Biochemist: The target is an HPt domain-containing protein, with this sequence: MANSAVTPTLDIQMLAHLEKTVGHEIIQFVIQQFLEYAPQQLQALQNSLKNSDLETLSQQAHQFKGESLQIGANQLGSLCDQLENFAEAGQLEAASAHLVKLEPEILRLKAALSQVNNDD

The starting design is a 76-residue minibinder: MSEFLLRLDDDDEEAVEEAIDFLRKFLRYIRRKRGGEPVDDEEFEEFEAFRNSPNMGSDIIFILRKIMRIIARRRQ

Predicted structure:
Amino acid sequence: MANSAVTPTLDIQMLAHLEKTVGHEIIQFVIQQFLEYAPQQLQALQNSLKNSDLETLSQQAHQFKGESLQIGANQLGSLCDQLENFAEAGQLEAASAHLVKLEPEILRLKAALSQVNNDD
Amino acid sequence: MSEFLLRLDDDDEEAVEEAIDFLRKFLRYIRRKRGGEPVDDEEFEEFEAFRNSPNMGSDIIFILRKIMRIIARRRQ
Repeated sequence: MANSAVTPTLDIQMLAHLEKTVGHEIIQFVIQQFLEYAPQQLQALQNSLKNSDLETLSQQAHQFKGESLQIGANQLGSLCDQLENFAEAGQLEAASAHLVKLEPEILRLKAALSQVNNDD
Repeated sequence: MSEFLLRLDDDDEEAVEEAIDFLRKFLRYIRRKRGGEPVDDEEFEEFEAFRNSPNMGSDIIFILRKIMRIIARRRQ
């Protein structure tokens, strides 16, 4: 059976290119700030779902998708894209069930970044 | 802070270099403060205001986005 393409948790080549431009310390700081920022974004998404505010949910998911992709967090970006799609389709229960996937992916991203740091 | 972010909208390479320089200085400030070292009052005010800004995280990500555009353009 052919393997499907797997969306990686972190695009390491993209981070290596950024590191050459800005230096290791800035990349580490930026990634650390993103990981501290991500729980706030998750909470904002949860609040919009709780309020049944699908328009705000869609906007927040779109923003978080863009932010995730900018640092190479491609799997988290993909999850945000799917959440945006559920919100735009008016599928509140599907969006709620899907949103629970974001926190584990944020934890996987944190673990992946820790492994990059250990190679130093 | 706000002013060089506005120039980043134009993909201005000088503005990107200024943003990188700002972040490097900000990281030095954070390290010195964690180490208990005295910092220059004028430098301290600017970086402490940024550190306490509710927009710090999104501003840093915005700067990163612009850096990526410059990297992509240089490869063409």

How does it sit on the target?

Structural biologist: It has no placement we can trust, so there is no interface to describe. Every structure and binding outcome here is computed, and none is measured. Each step mutates the binder and is compared with the running best, initially the starting design.

Biochemist: What does I20T+L64F+R65K+R75Y do?

Structural biologist: Predicted binding is about the same, so the starting design stays. Position 20 in helix 2 becomes more polar, and helix 4 gains aromatic rings, but the binder remains without a reliable pose.

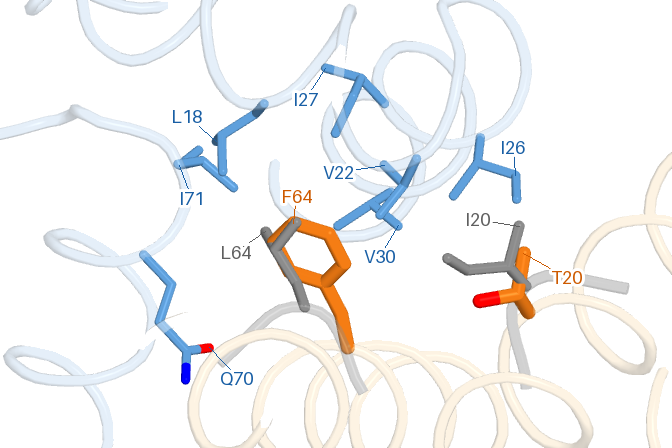
L64F and I20T near target L18, V22 and I26, with old side chains gray, new ones orange and target residues blue. The close-ups each come from a single predicted structure, whose polar contacts are dashed; a bond that most other predictions lack is treated as absent in the text.

Biochemist: And F26Y+I61T+L64I+I71L?

Structural biologist: Predicted affinity hardly moves, and nothing is kept. These mutations add hydroxyls and rearrange aliphatic branching in helices 2 and 4, but the placement is too uncertain to interpret.

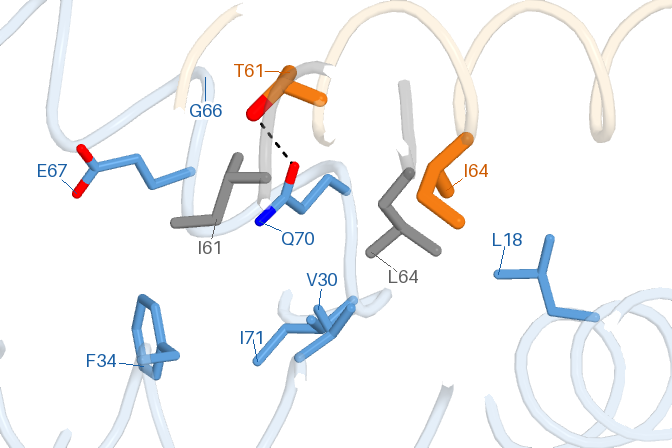
L64I and I61T with target L18, V30, E67 and Q70.

Biochemist: What about L27I+G57M+R65H+M68V?

Structural biologist: Predicted binding is far stronger, and this becomes the running best. The binder now settles against the target's helices. Its I27, in helix 2, meets target E25, I26 and F29. From helix 4, M57 lies against target Q33, F34 and Y37, H65 hydrogen-bonds to the backbone of target Q70, and V68 covers target L18 and T21. Methionine plausibly fills an aromatic patch that glycine cannot, though no mutation can be credited individually.

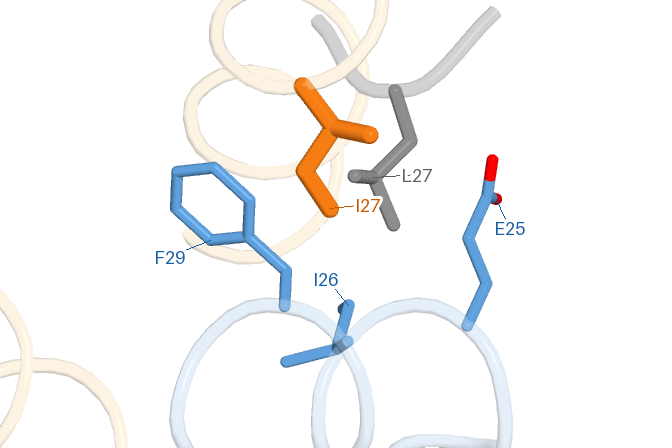
L27I with target E25, I26 and F29.

Biochemist: On that background, how does I30L+P54R+N55Y+V68I fare?

Structural biologist: It underperforms in silico and is dropped. Binder L30 still meets target F29, and I68 still meets target L18 and T21, while loop residues R54 and Y55 only graze target Q63. Binder I71 loses target T21, perhaps because extra bulk at 68 shifts that end of the helix.

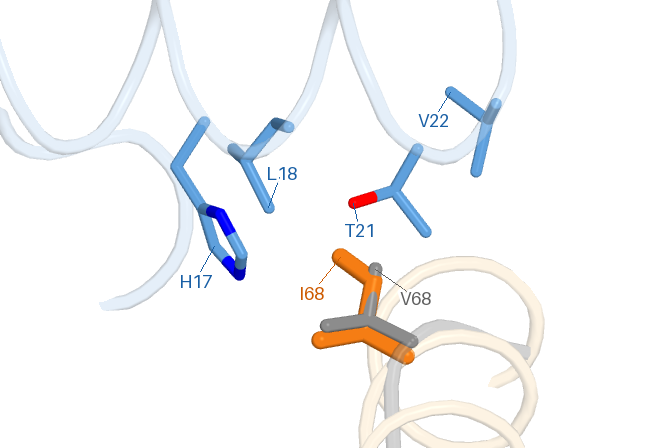
V68I with target H17, L18, T21 and V22.

Biochemist: What happens with M57Y alone?

Structural biologist: It is predicted to weaken binding, so methionine stays. Tyrosine keeps target Q33, F34 and Y37 and reaches E67. However, binder S58 loses its hydrogen bonds to target Q63 and E67, and binder I61 leaves that same glutamate. A rigid ring may displace neighbors that a flexible chain accommodates.

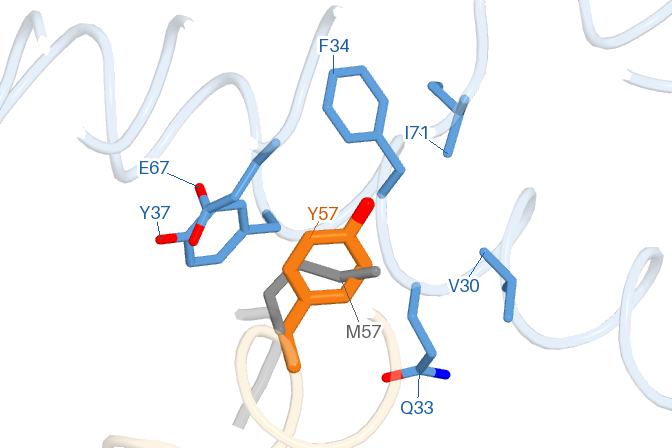
M57Y with target Q33, F34, Y37 and E67.

Biochemist: And L64V?

Structural biologist: Predicted affinity increases, and valine is carried forward. This helix 4 residue keeps target L18 and V22 but gives up target I27, while binder M57 and S58 gain packing against target E67. The shorter side chain probably lets the helix seat more closely.

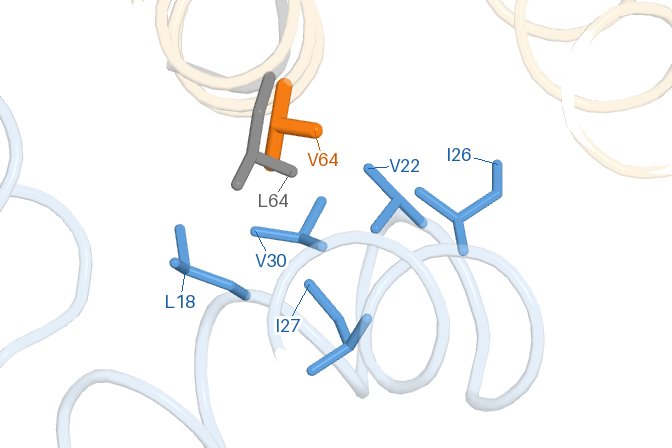
L64V with target L18, V22 and I27.

Biochemist: The next step is I27V+I30V+P54Q+I71Q.

Structural biologist: Predicted binding is weaker, so the running best stands. Both valines still reach target F29, but V27 loses target I26. Binder Q71 retains target T21, whereas Q54 drifts from target Q63, and binder S58 loses its hydrogen bonds. A new salt bridge from binder R28 to target E25 and a hydrogen bond from binder R34 to target Q33 apparently fail to compensate.

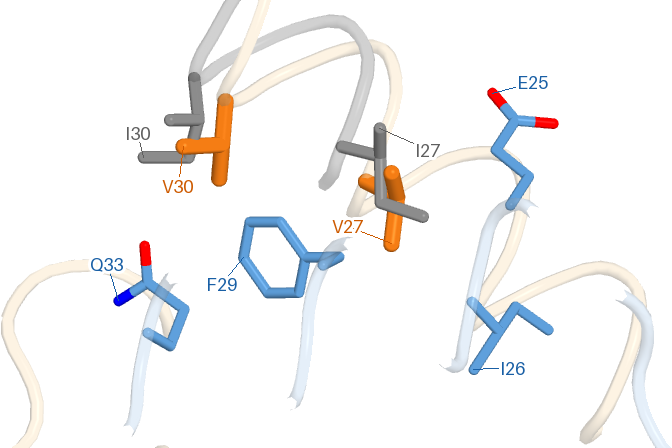
I27V and I30V with target E25, I26 and F29.

Biochemist: What does E3A do?

Structural biologist: It leaves predicted binding essentially unchanged and is not adopted. Neither glutamate nor alanine at this helix 1 position engages the target consistently.

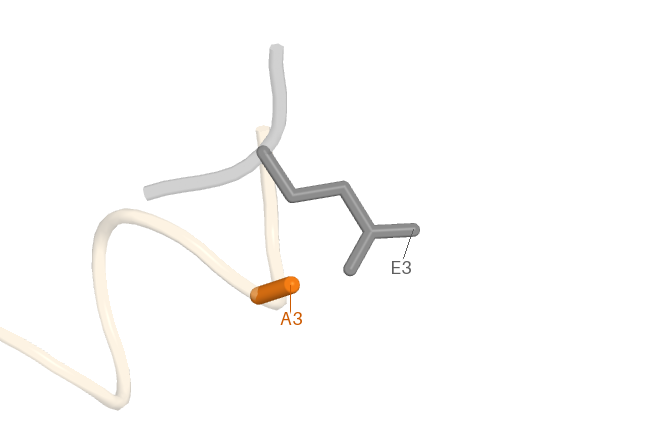
E3A, with the old binder laid onto the new pose and no target residue near enough to draw.

Biochemist: How about R24K+F26W+S58A+V68R?

Structural biologist: Predicted affinity decreases sharply, and the set is discarded. Binder K24 still skims target E25, and W26 keeps target F29. Without the serine hydroxyl, A58 loses the side-chain hydrogen bonds to target Q63 and E67, though its backbone bond survives. Binder R68 puts a long, charged chain against target L18 and T21, a likely mismatch for a spot that accepts compact valine.

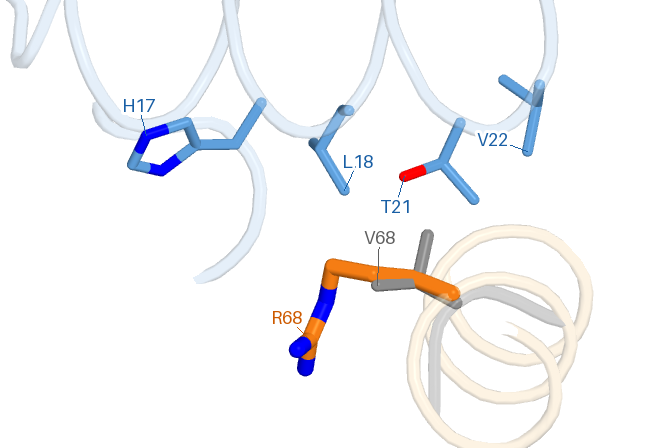
V68R with target H17, L18, T21 and V22.

Biochemist: And I30L+S58G+I61V+V64M?

Structural biologist: This underperforms badly in silico and is set aside. Binder L30 keeps target F29, but G58 disengages, V61 loses target I71, and M64 moves from target L18 and V22 to V30 and Q70. The salt bridge between binder R34 and target E36 also disappears. Glycine may loosen helix 4 while the longer methionine changes its seating.

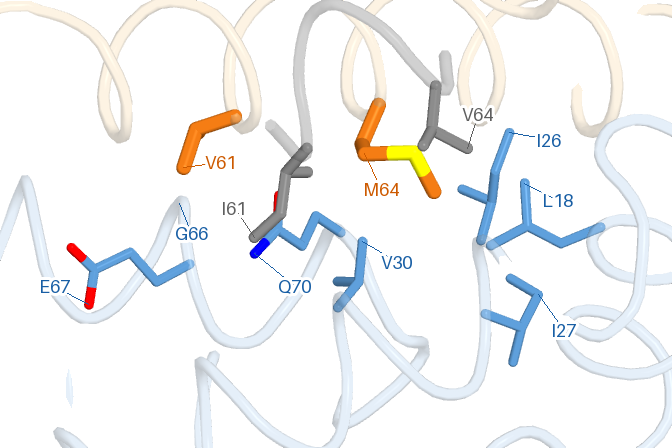
V64M and I61V with target L18, V30, E67 and Q70.

Biochemist: What comes of D9Q+I60L+I61L+I67S?

Structural biologist: It outperforms the running best in silico and replaces it. Where I60 only brushes the surface, L60 rests on target F29 and Q33. Binder L61 adds target V30 to E67, Q70 and I71. Binder S67 and V64 give up target V22, but binder I20 picks it up, along with target I26. Q9, in helix 1, stays clear of the interface. Leucine's shape and helix preference may help, although the mutations are not separated.

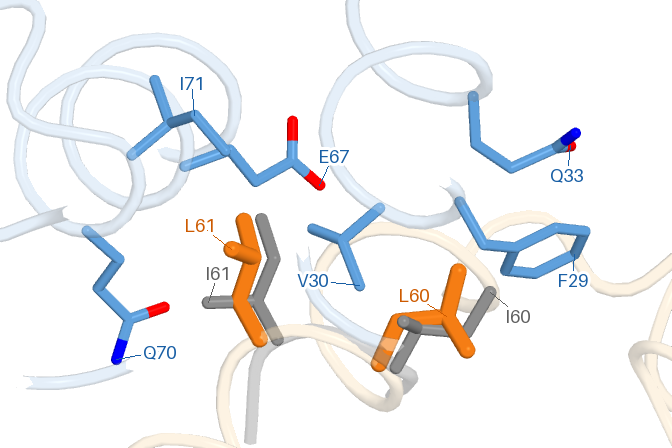
I61L and I60L with target F29, V30, Q33 and I71.

Biochemist: Then what about K25R+F26Y+R28V+F47M?

Structural biologist: Predicted binding is comparable, and none is retained. Binder positions 25, 28 and 47 have no lasting target contact before or after, and Y26 meets target F29 as phenylalanine does. Binder I27 loses target E25 with no evident net cost.

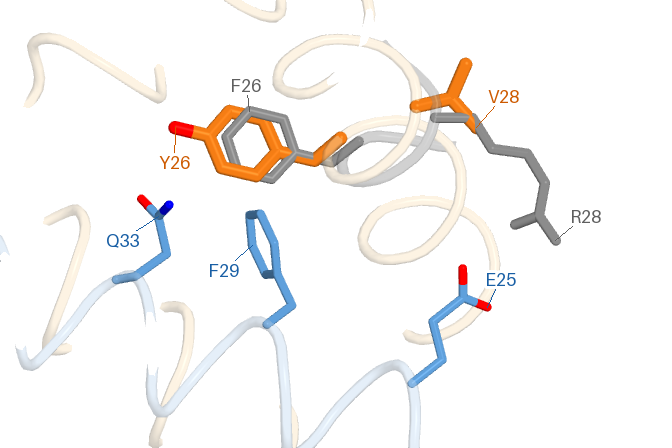
F26Y and R28V with target E25, F29 and Q33.

Biochemist: And A72D?

Structural biologist: Predicted affinity holds level, so alanine stays. Aspartate, near the end of helix 4, adds a hydrogen bond to target H17 where alanine has no steady partner. At the rim, such a bond may merely replace one with water.

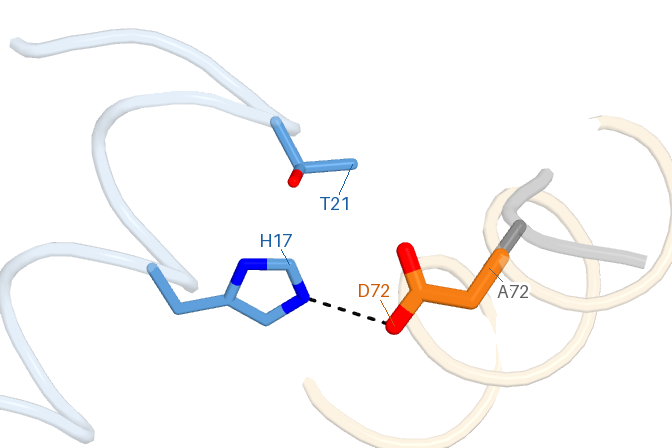
A72D with target H17 and T21.

Biochemist: How does L23E+M57L+L60S+V64G compare?

Structural biologist: It is predicted to weaken binding greatly and is rejected. Binder E23 places a charge against hydrophobic target I26, and L57 trades target Y37 for V30. S60 and G64 make only glancing contact, surrendering the packing on target F29, Q33 and L18, and binder I20 detaches too. Lost hydrophobic coverage is a reasonable explanation.

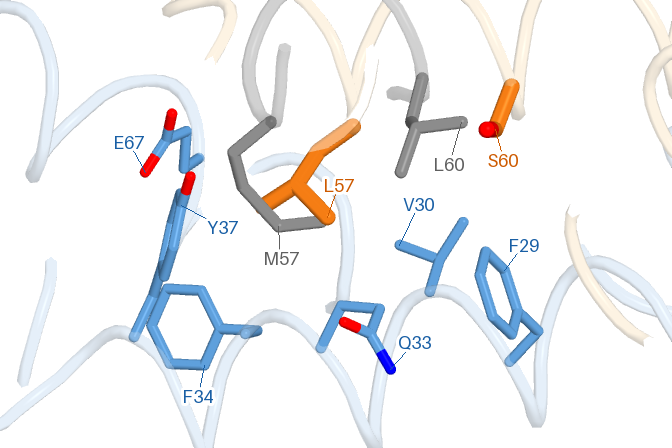
M57L and L60S with target F29, Q33, F34 and Y37.

Biochemist: What about M56Y?

Structural biologist: It performs about equally in silico, so the running best is unchanged. In helix 4, tyrosine turns a faint contact with target Q33 into packing and a hydrogen bond, and binder L60 gains target V30. Meanwhile, binder I20 loses target V22 and I26, and binder L61 loses target I71. The gains and losses may cancel.

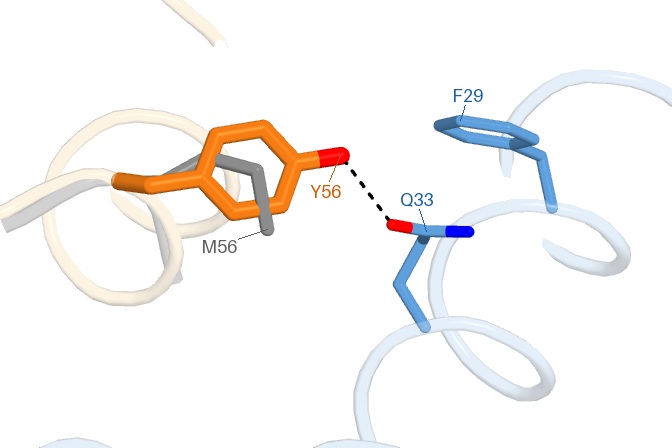
M56Y with target F29 and Q33.

Biochemist: And L23T+R24K+S58E+L61Y?

Structural biologist: Predicted binding is much the same, and these are not carried forward. Binder T23 and K24 both lie against target I26, and Y61 keeps target V30, E67 and Q70 while losing I71. E58 abandons serine's hydrogen bonds, so those appear dispensable in this combination. Possible compensation comes from binder V64 reaching target V22 and I27, and binder H65 gaining a hydrogen bond to target Q70.

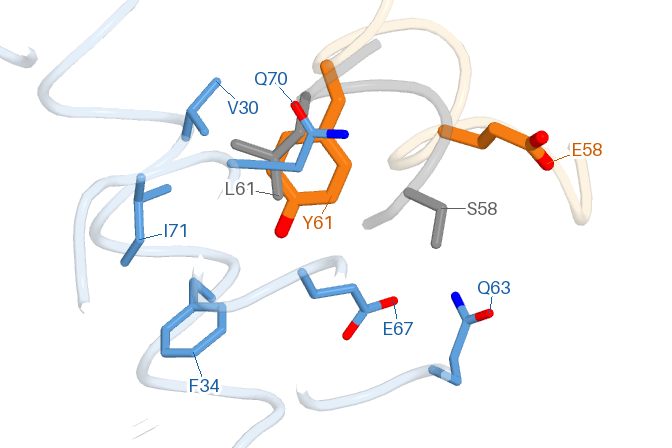
L61Y and S58E with target V30, Q63, E67 and Q70.

Biochemist: What does I20V+L23F+L61D+H65N do?

Structural biologist: Predicted binding is far weaker, and the step is rejected. No dependable pose remains. In the running best, I20 and L23 cover target I26, L61 nestles against target V30 and I71 beside E67, and H65 bonds to target Q70's backbone. Aspartate at 61 would bury a negative charge near another, which is a plausible cause but not an isolated one.

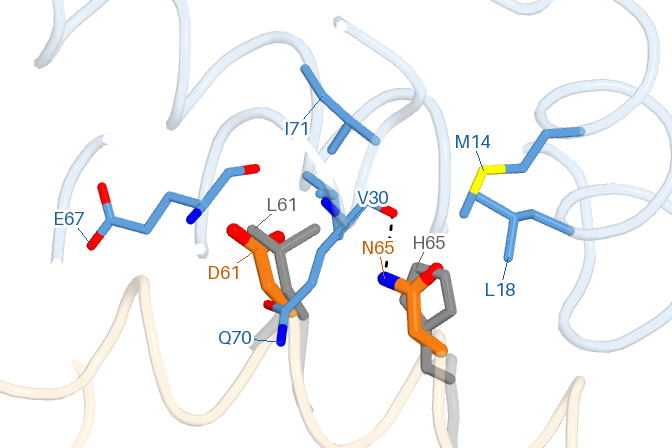
L61D and H65N with target L18, V30, E67 and Q70.

Biochemist: And R24V+V64R+V68H+I71S?

Structural biologist: Predicted affinity decreases steeply, so the running best stays. The binder's placement again becomes uncertain. Its R24 is marginal beforehand, but V64, V68 and I71 form a nonpolar stripe over target L18 and T21. Charged or polar replacements probably spoil that fit.

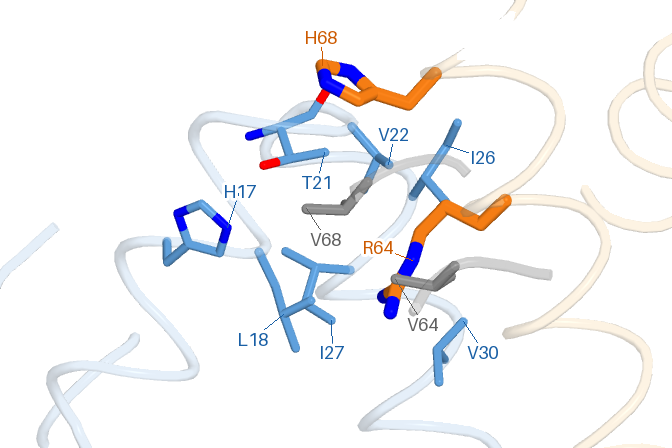
V64R and V68H with target L18, T21 and V22.

Biochemist: Which design is best overall?

Structural biologist: The one carrying D9Q+L27I+G57M+I60L+I61L+L64V+R65H+I67S+M68V. Its interface is confidently modelled, and its predicted binding is far stronger than the starting design's.

Its sequence is: MSEFLLRLQDDDEEAVEEAIDFLRKFIRYIRRKRGGEPVDDEEFEEFEAFRNSPNMMSDLLFIVHKSVRIIARRRQ

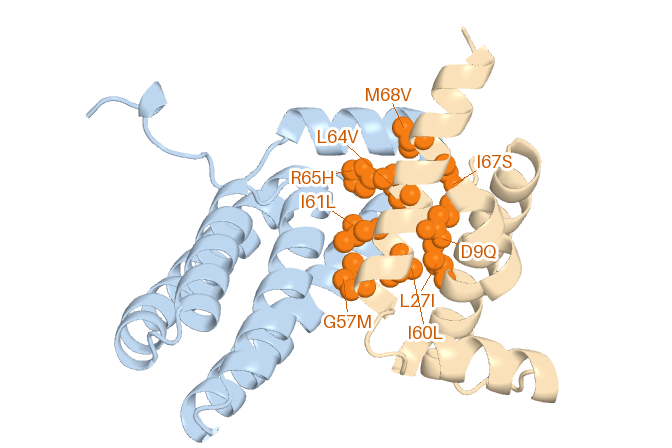
The final complex, with the target pale blue, the binder pale orange and side chains that differ from the start as orange spheres.

Biochemist: So what does this target want from a binder?

Structural biologist: The predictions favor a mostly hydrophobic face built from helices 2 and 4. On helix 4, that means flexible M57 against target F34 and Y37, L60 against target F29 and Q33, and L61 against target V30 and I71. Compact V64 and V68, followed by I71, cover target L18 and T21. On helix 2, I20, L23, F26, I27 and I30 spread over target V22, I26 and F29.

Polar contacts border that face. Binder H65 bonds to target Q70's backbone, binder S58 to target Q63 and E67, and binder R31 and R34 pair with target E25 and E36. Extra hydrogen bonds from positions 56 and 72 bring no predicted gain.

The cleanest preferences are methionine over tyrosine at 57 and valine over leucine at 64, since the others rest on combined mutations. With that caution, the predictions favor keeping fitted nonpolar side chains along this face, and avoiding a bulky ring at 57, very small residues at 60 and 64, and charges at 61, 64 and 68.